User: The target is a DUF7683 domain-containing protein from Flavobacterium.

Target sequence: MPYKRNNIVKIVTYIQESEYSNDLINREINCSHIPITILRTIFNNVGDDYEMFLPYEINLEKSITLNSFMNPPIMFDFSKYEYALQRYGDYEAI

Starting antibody Fv, numbered sequentially along each chain: VH: EVQLQQSGVELVRAGSSVKMSCKASGYTFADYVMNWVKQRPGQGLEWIGYNDISNGYIAYNEKFKGKTTLTVDKSSSTAYMQLRSLTSEDSAVYFCARMYDPVEEELKEYWGQGTTLTVSS VL: DIQMTQIPSSLSASLGDRVSISCRASQDVVKVLNWYQQKPDGTIKLLIYFTSNLASGVPSRFSGSGSGTDYSLTISNLEQEDIATYFCQQLGYMSFTFGGGTKLEIK

Predicted complex (target, then binder):
């Protein structure tokens, strides 16, 4: 988790693409433009994690809905990768 | 109780700018998304844009880019919309609306009462 | 951008009737579609979100359905308070387009 070192923490949303075998992140695709209320509706099980800071698994159905917000669309490959929605604070240069 | 109180009627001359407000109460302002919607007299609804206050992202309908600026003041729980270079086509009622959120016990979308803008030549 | 075609533009029905209002999107909106009611005094209320989910306090005589490009709002057992204009809105693409509206009158 990021913490302060004279940087402004900014909340960003990513779709994380990870390898099955080793859980290494292959890439992160920024989707901070998707409204938080839409994300809470798509995932519909955030419990008390209102900020959605826990990872949320993206299955085929959710990928189709999320992709409608993406330009260009994401090339999902569930045979090679697993996907999660992740929001977190990010460091910004001052 | 959730309330969105919009600023009153605006009468302005063509070519000027106006900034209208939407003051929120009864919920945590910074956790939600504020939409803005236009309705010309006797016509339907047109989406202007939103401010996702949770992360600061602002989106505009392409028709309103360059016409509209959306801002918020978190300390006063107030959302603002500025319209510039006003023409008679901008005469309408403008609504703010807090998007519904399924994490709340009451699954409602809350709309302000609207601000009526009249642009005179 | 996405165009939303809403049919009919106006509708006259009797108390107790069942009516349906149709929205067609110019492309698949992946069920991210809401329905709104605007009363004659101008007040606006969310009825249904994500195609078929009823908002709080909305009577169960309202229902929504659809997928792909075709969506509908059904009102069963019409009541006097249902006199309003109804709008769909797609939120599956960033233009968040409203339909043109359907004005409902009770004859």

Every gain or loss discussed here, like every structure, is a computational estimate rather than a measurement.

What happens with VH tyrosine 57 to threonine, together with VL tyrosine 49 to valine?

Reply: The pair is strongly disfavored by the calculation. VH Tyr57, in CDR-H2, lies against target Ser32 and His33, while framework residue VL Tyr49 meets target Thr41. The shorter side chains may not reach those partners, but the variant has no reliable pose to confirm it.

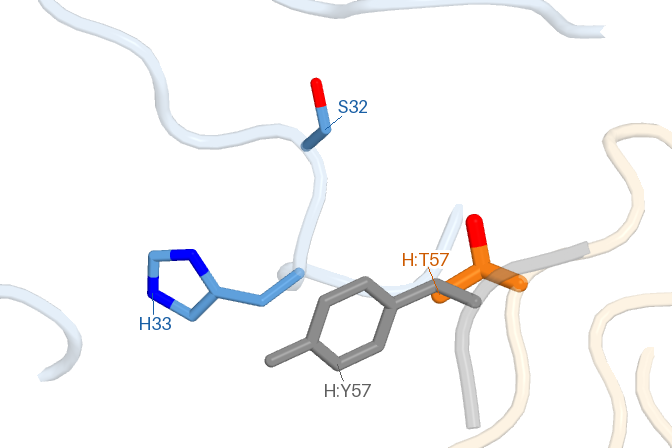
VH tyrosine 57 to threonine near target Ser32 and His33, with the old side chain gray, the new one orange and the target blue. The close-ups each come from a single predicted structure, whose polar contacts are dashed; a bond that most other predictions lack is treated as absent in the text.

User: What about VL phenylalanine 96 to tyrosine?

Reply: It ranks worse. VL Phe96, in CDR-L3, rests against target Phe69. An added hydroxyl may be awkward in that nonpolar contact, though the variant's placement is too uncertain to tell.

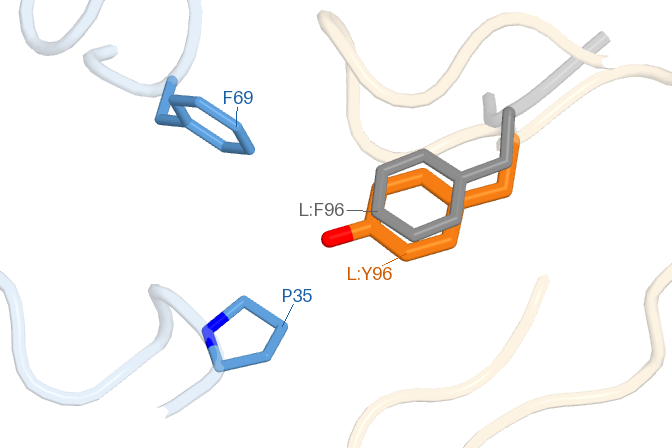
VL phenylalanine 96 to tyrosine, with target Pro35 and Phe69.

User: And VH aspartate 31 to arginine?

Reply: This is predicted to be highly beneficial and becomes the best design so far. In CDR-H1, Asp31 holds a negative charge near target Glu51. Arginine keeps the backbone hydrogen bond to target Arg40 and adds contact with target Tyr50. That contact and relief of the repulsion probably explain the gain.

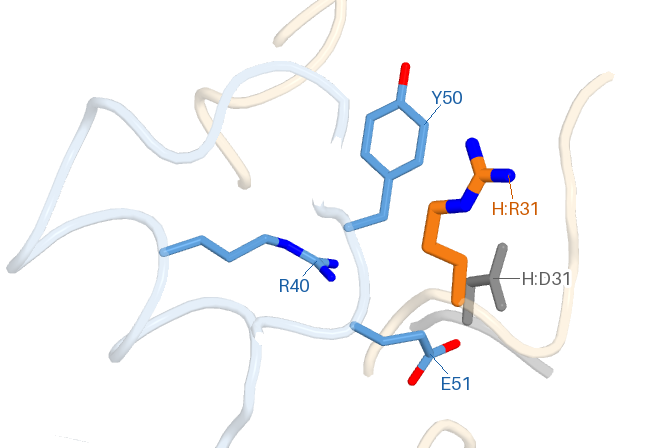
VH aspartate 31 to arginine, with target Arg40, Tyr50 and Glu51.

User: How does VH proline 102 to tryptophan fare alongside VL valine 30 to threonine?

Reply: Together they are expected to hurt badly. In CDR-H3, tryptophan keeps proline's contact with target Arg40 but trades Thr41 for Asn44, and neighboring VH Val103 loses target Arg40 and Tyr50. In CDR-L1, valine's contact with target Thr65 fades to a graze. A new salt bridge from VH Arg31 to target Glu51 apparently cannot compensate, and either mutation could be responsible.

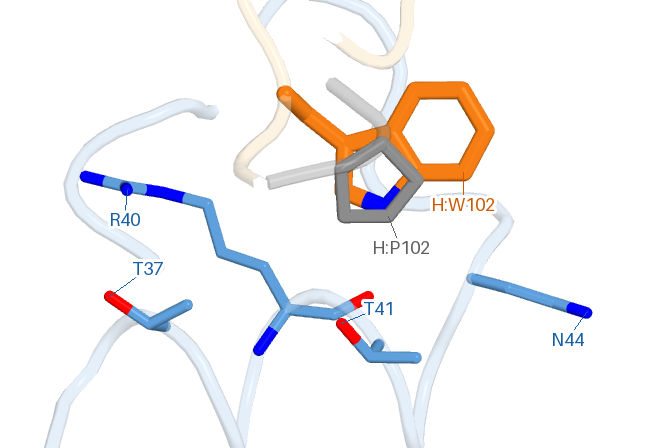
VH proline 102 to tryptophan, with target Thr37, Arg40, Thr41 and Asn44.

User: What does VH tyrosine 100 to phenylalanine do?

Reply: It is computed to be favorable and is carried forward. In the best design so far, this CDR-H3 tyrosine only brushes target Thr37 and Thr41. Phenylalanine settles against Thr41, and VL Phe96 gains contact with target Ile38. Dropping the hydroxyl seems to allow a closer fit against this helix.

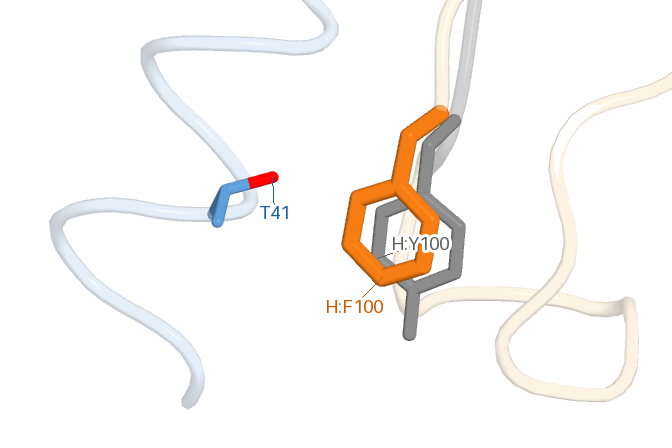
VH tyrosine 100 to phenylalanine, with target Thr41.

User: Suppose we change VH tyrosine 57 to proline.

Reply: That ranks far worse. Proline still touches target His33, but VH Asn55 loses its hydrogen bond to the backbone of target Ser32, and VH Ser54 leaves target Ile36. Despite new contacts elsewhere, proline's constrained backbone may distort CDR-H2.

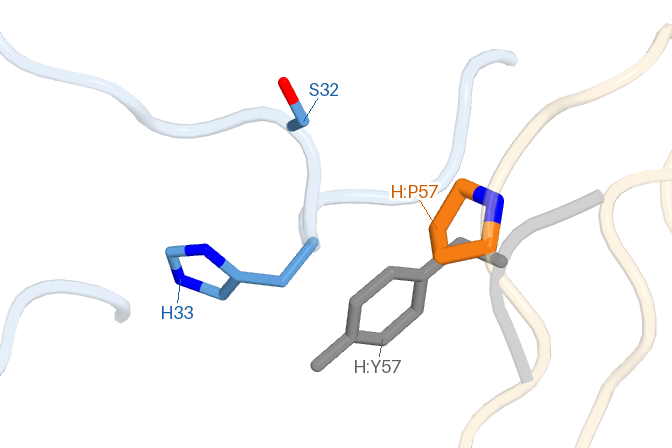
VH tyrosine 57 to proline, with target Ser32 and His33.

User: What about VH aspartate 52 to tyrosine with VH serine 54 to arginine?

Reply: The prediction is severely deleterious. Both original CDR-H2 residues touch target Ile36, with Asp52 hydrogen bonding to its backbone and Ser54 to target Arg87. Larger side chains could crowd this spot, and arginine could repel Arg87, but no dependable pose emerges to test either idea.

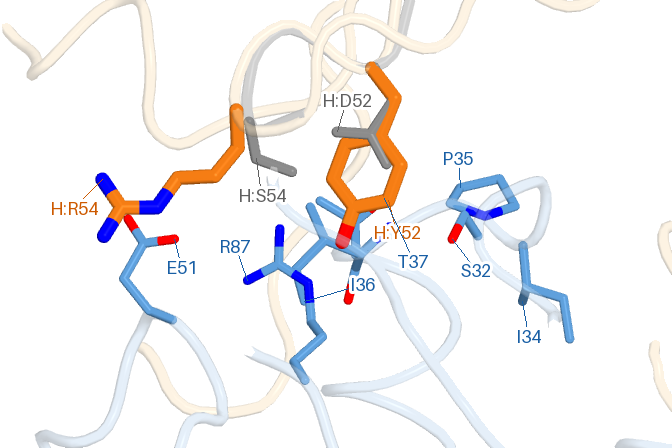
VH aspartate 52 to tyrosine and serine 54 to arginine, laid onto the earlier design's pose, with target residues including Ile36 and Arg87.

User: And VH tyrosine 32 to arginine?

Reply: The calculation disfavors it. This CDR-H1 tyrosine only skims target Thr37 and Arg40, whereas arginine brings a positive charge close to Arg40. The repulsion probably outweighs the salt bridge that VH Arg31 gains with target Glu51.

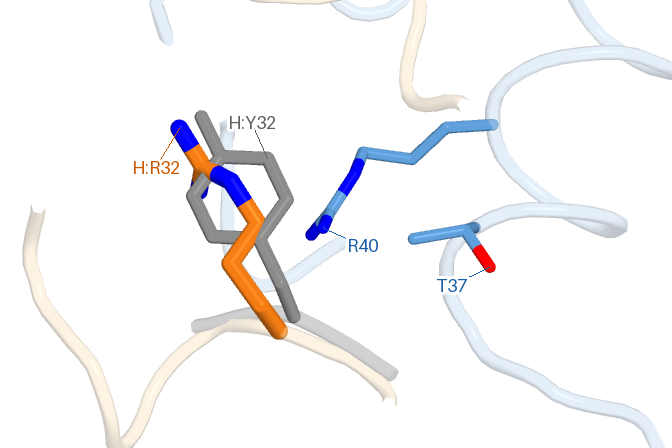
VH tyrosine 32 to arginine, with target Thr37 and Arg40.

User: How about VH aspartate 52 to glutamate with VH serine 54 to tyrosine?

Reply: These are computed to be very unfavorable, and the binder cannot be placed reliably. Glutamate keeps the charge but is longer, and tyrosine is much bulkier than serine. The original hydrogen bonds to target Ile36 and Arg87 may need short side chains, though the two effects cannot be separated.

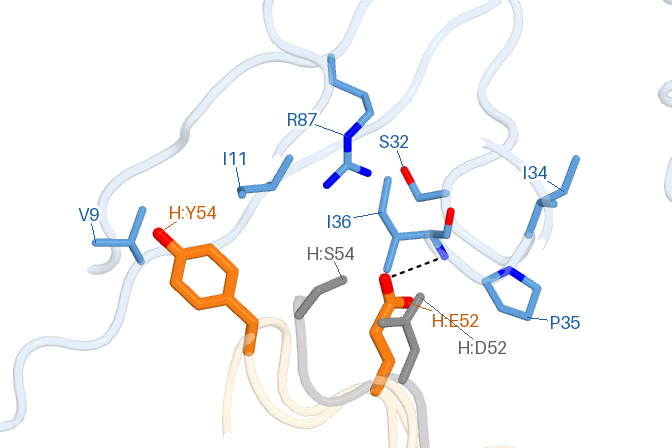
VH aspartate 52 to glutamate and serine 54 to tyrosine, with target residues including Ile11, Ile36 and Arg87.

User: What comes of VL glycine 92 to leucine?

Reply: It is expected to hurt. The backbone of this CDR-L3 glycine hydrogen bonds to target Ser68. Leucine touches Ser68 without that bond, and VL Phe96 loses target Ile38, suggesting that the added side chain shifts the loop.

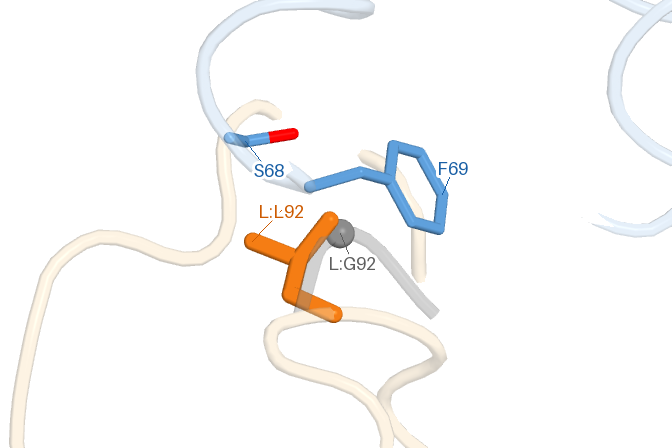
VL glycine 92 to leucine, with target Ser68 and Phe69.

User: What about VH tyrosine 32 to histidine plus VL valine 32 to leucine?

Reply: The calculation favors the pair, so both join the best design so far. Histidine, like tyrosine, stays marginal to target Thr37 and Arg40. In CDR-L1, valine scarcely reaches target Thr65, while leucine sits against both Thr65 and Phe69. VL Tyr93 gains a backbone hydrogen bond to target Ser68 as VL Gly92 loses its own, and VL Met94 leaves Phe69. Leucine's reach is a plausible explanation, but neither mutation is tested alone.

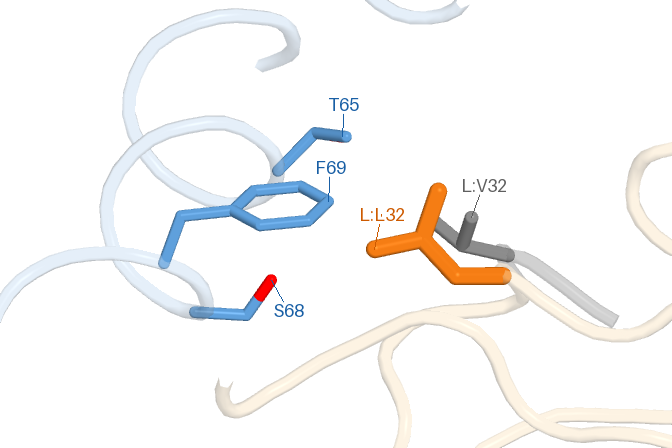
VL valine 32 to leucine, with target Thr65, Ser68 and Phe69.

User: And VH valine 33 to tryptophan with VL leucine 32 to tyrosine?

Reply: This combination ranks much worse. VH Val33, in CDR-H1, fits against target Pro35 and Thr37, and VL Leu32 against target Thr65 and Phe69. Either aromatic ring might be too large, but there is no trustworthy pose to inspect.

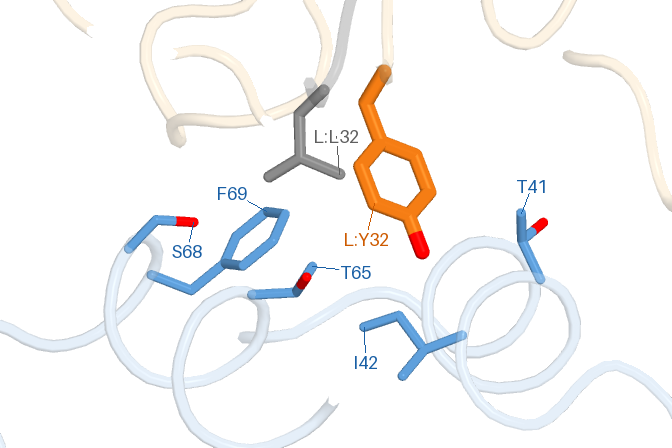
VL leucine 32 to tyrosine, with target Thr41, Ile42, Thr65, Ser68 and Phe69.

User: What is the effect of VH tyrosine 57 to asparagine?

Reply: It is predicted to be deleterious. Tyrosine covers target Ser32 and His33, which asparagine hardly reaches. The ring's broad surface seems to matter, even though VL Met94 regains target Phe69 in this variant.

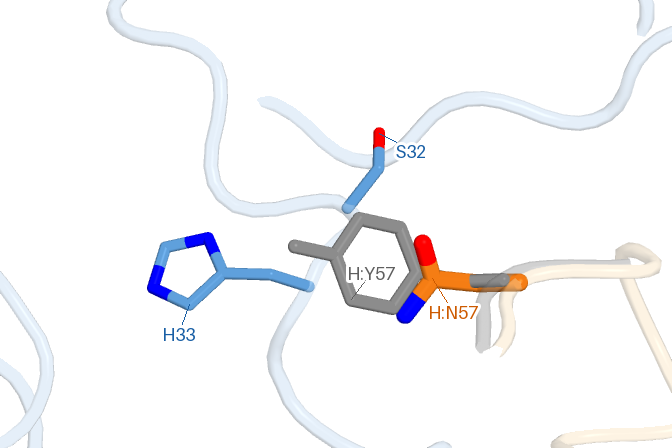
VH tyrosine 57 to asparagine, with target Ser32 and His33.

User: How do VH asparagine 55 to isoleucine and VL leucine 32 to arginine do together?

Reply: They are heavily disfavored. In CDR-H2, isoleucine still touches target Ile11 and Ser32 but cannot make asparagine's hydrogen bond to the Ser32 backbone, and VH Ser54 loses its bond to target Arg87. Arginine keeps target Thr65 and hydrogen bonds to Thr41, but gives up Phe69. Both the lost polar bonds and a charge in a largely nonpolar patch could contribute.

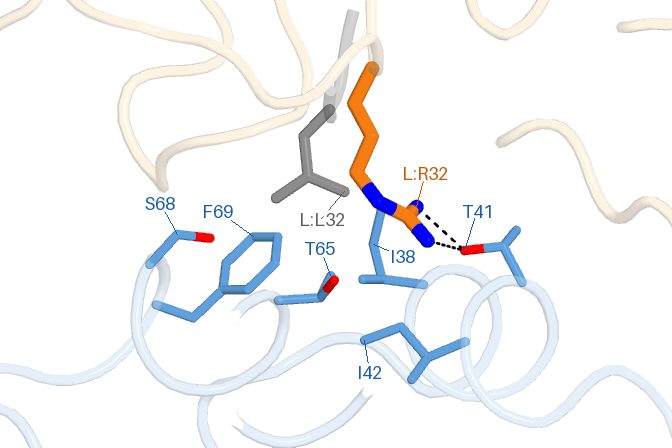
VL leucine 32 to arginine, with target residues including Thr41, Thr65 and Phe69.

User: What about VL leucine 32 to tryptophan?

Reply: It ranks worse. Tryptophan keeps target Thr65 and Phe69 and also reaches Ile38, Thr41 and Ile42. However, VL Tyr49 and Phe50 lose Thr41, and VL Val30 loses target Ile64. The large ring appears to gain contacts at its neighbors' expense.

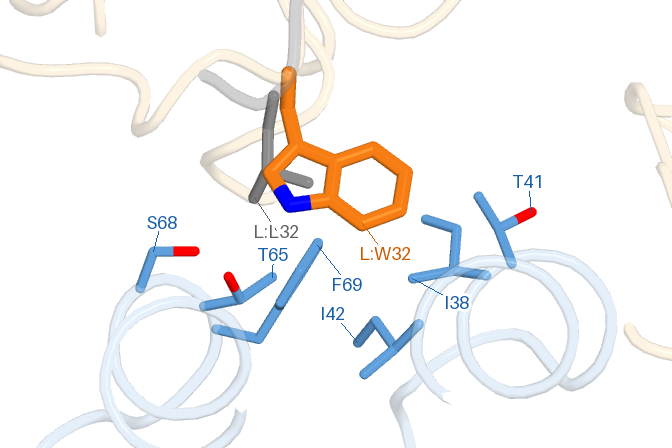
VL leucine 32 to tryptophan, with target Ile38, Thr41, Ile42, Thr65, Ser68 and Phe69.

User: And VH aspartate 101 to tryptophan?

Reply: A large unfavorable effect is computed. Asp101, in CDR-H3, touches target Thr37 and forms a salt bridge with target Arg40. Tryptophan contacts both, plus Ile36, but has no charge to offer. VH Arg31 also loses its backbone bond to Arg40, so the acid probably helps organize this region.

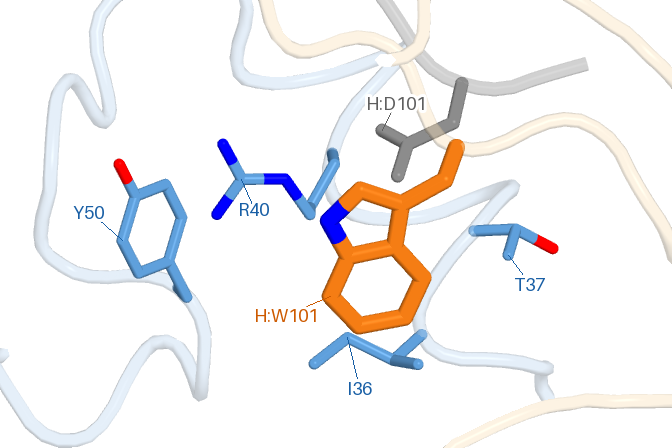
VH aspartate 101 to tryptophan, with target Ile36, Thr37, Arg40 and Tyr50.

User: What happens with VH aspartate 52 to methionine and VH tyrosine 57 to histidine?

Reply: They are expected to hurt greatly. Methionine meets target His33 and Pro35, losing aspartate's hydrogen bond and contact with Ile36. Histidine keeps target His33 but not Ser32. VH Val33 also loses target Pro35 and Thr37, and VH Arg31 its bond to Arg40, suggesting that VH sits differently, though neither mutation can be singled out.

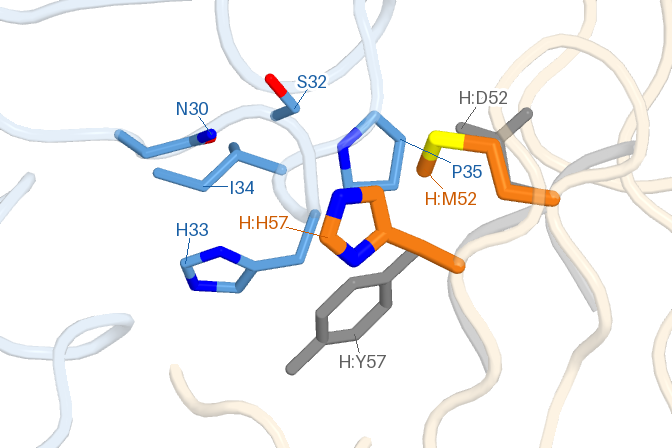
VH aspartate 52 to methionine and tyrosine 57 to histidine, with the old binder laid onto the new pose and target Asn30, Ser32, His33, Ile34 and Pro35 drawn.

User: Which design is best overall?

Reply: The one carrying VH aspartate 31 to arginine, VH tyrosine 32 to histidine, VH tyrosine 100 to phenylalanine and VL valine 32 to leucine. It ranks far better than the start and has a confidently predicted interface, though whether it really binds is unknown.

Its sequence is: VH: EVQLQQSGVELVRAGSSVKMSCKASGYTFARHVMNWVKQRPGQGLEWIGYNDISNGYIAYNEKFKGKTTLTVDKSSSTAYMQLRSLTSEDSAVYFCARMFDPVEEELKEYWGQGTTLTVSS VL: DIQMTQIPSSLSASLGDRVSISCRASQDVVKLLNWYQQKPDGTIKLLIYFTSNLASGVPSRFSGSGSGTDYSLTISNLEQEDIATYFCQQLGYMSFTFGGGTKLEIK

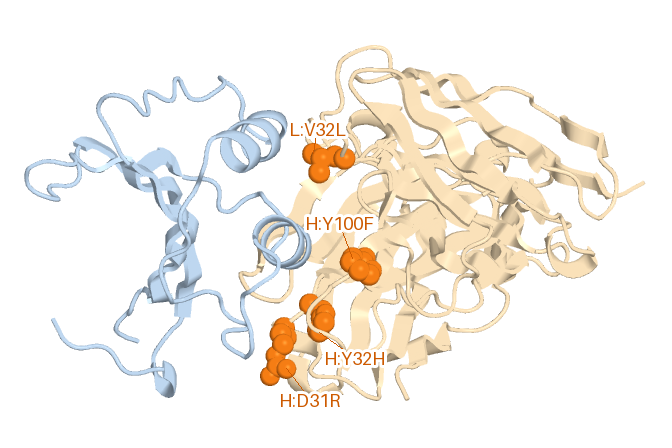
The whole final complex, with the target pale blue, the binder pale orange and side chains that differ from the start as orange spheres.

User: So what does this target want from a binder?

Reply: Around target Arg40 and Glu51, the predictions favor carefully placed charge: aspartate at VH 101 to pair with Arg40, and arginine rather than aspartate at VH 31, near Glu51. Arginine just one position along, at VH 32, is disfavored.

Along target Ser32 to Ile36, they favor keeping the short polar side chains of VH Asp52, Ser54 and Asn55, although these are only tested in pairs of mutations. VH Tyr57 supplies a broad ring there, and VH Tyr50 hydrogen bonds to the backbone of target His33.

Against the target's helices, they favor nonpolar side chains that fit: phenylalanine at VH 100 and VL 96, and leucine at VL 32, with VH Pro102 and VL Tyr49 and Phe50 covering target Thr41. VL 92 does better as glycine than as leucine.

The predictions argue against proline at VH 57, extra hydroxyls on those phenylalanines, and bulk that adds contacts while displacing neighbors or sacrificing a hydrogen bond or salt bridge.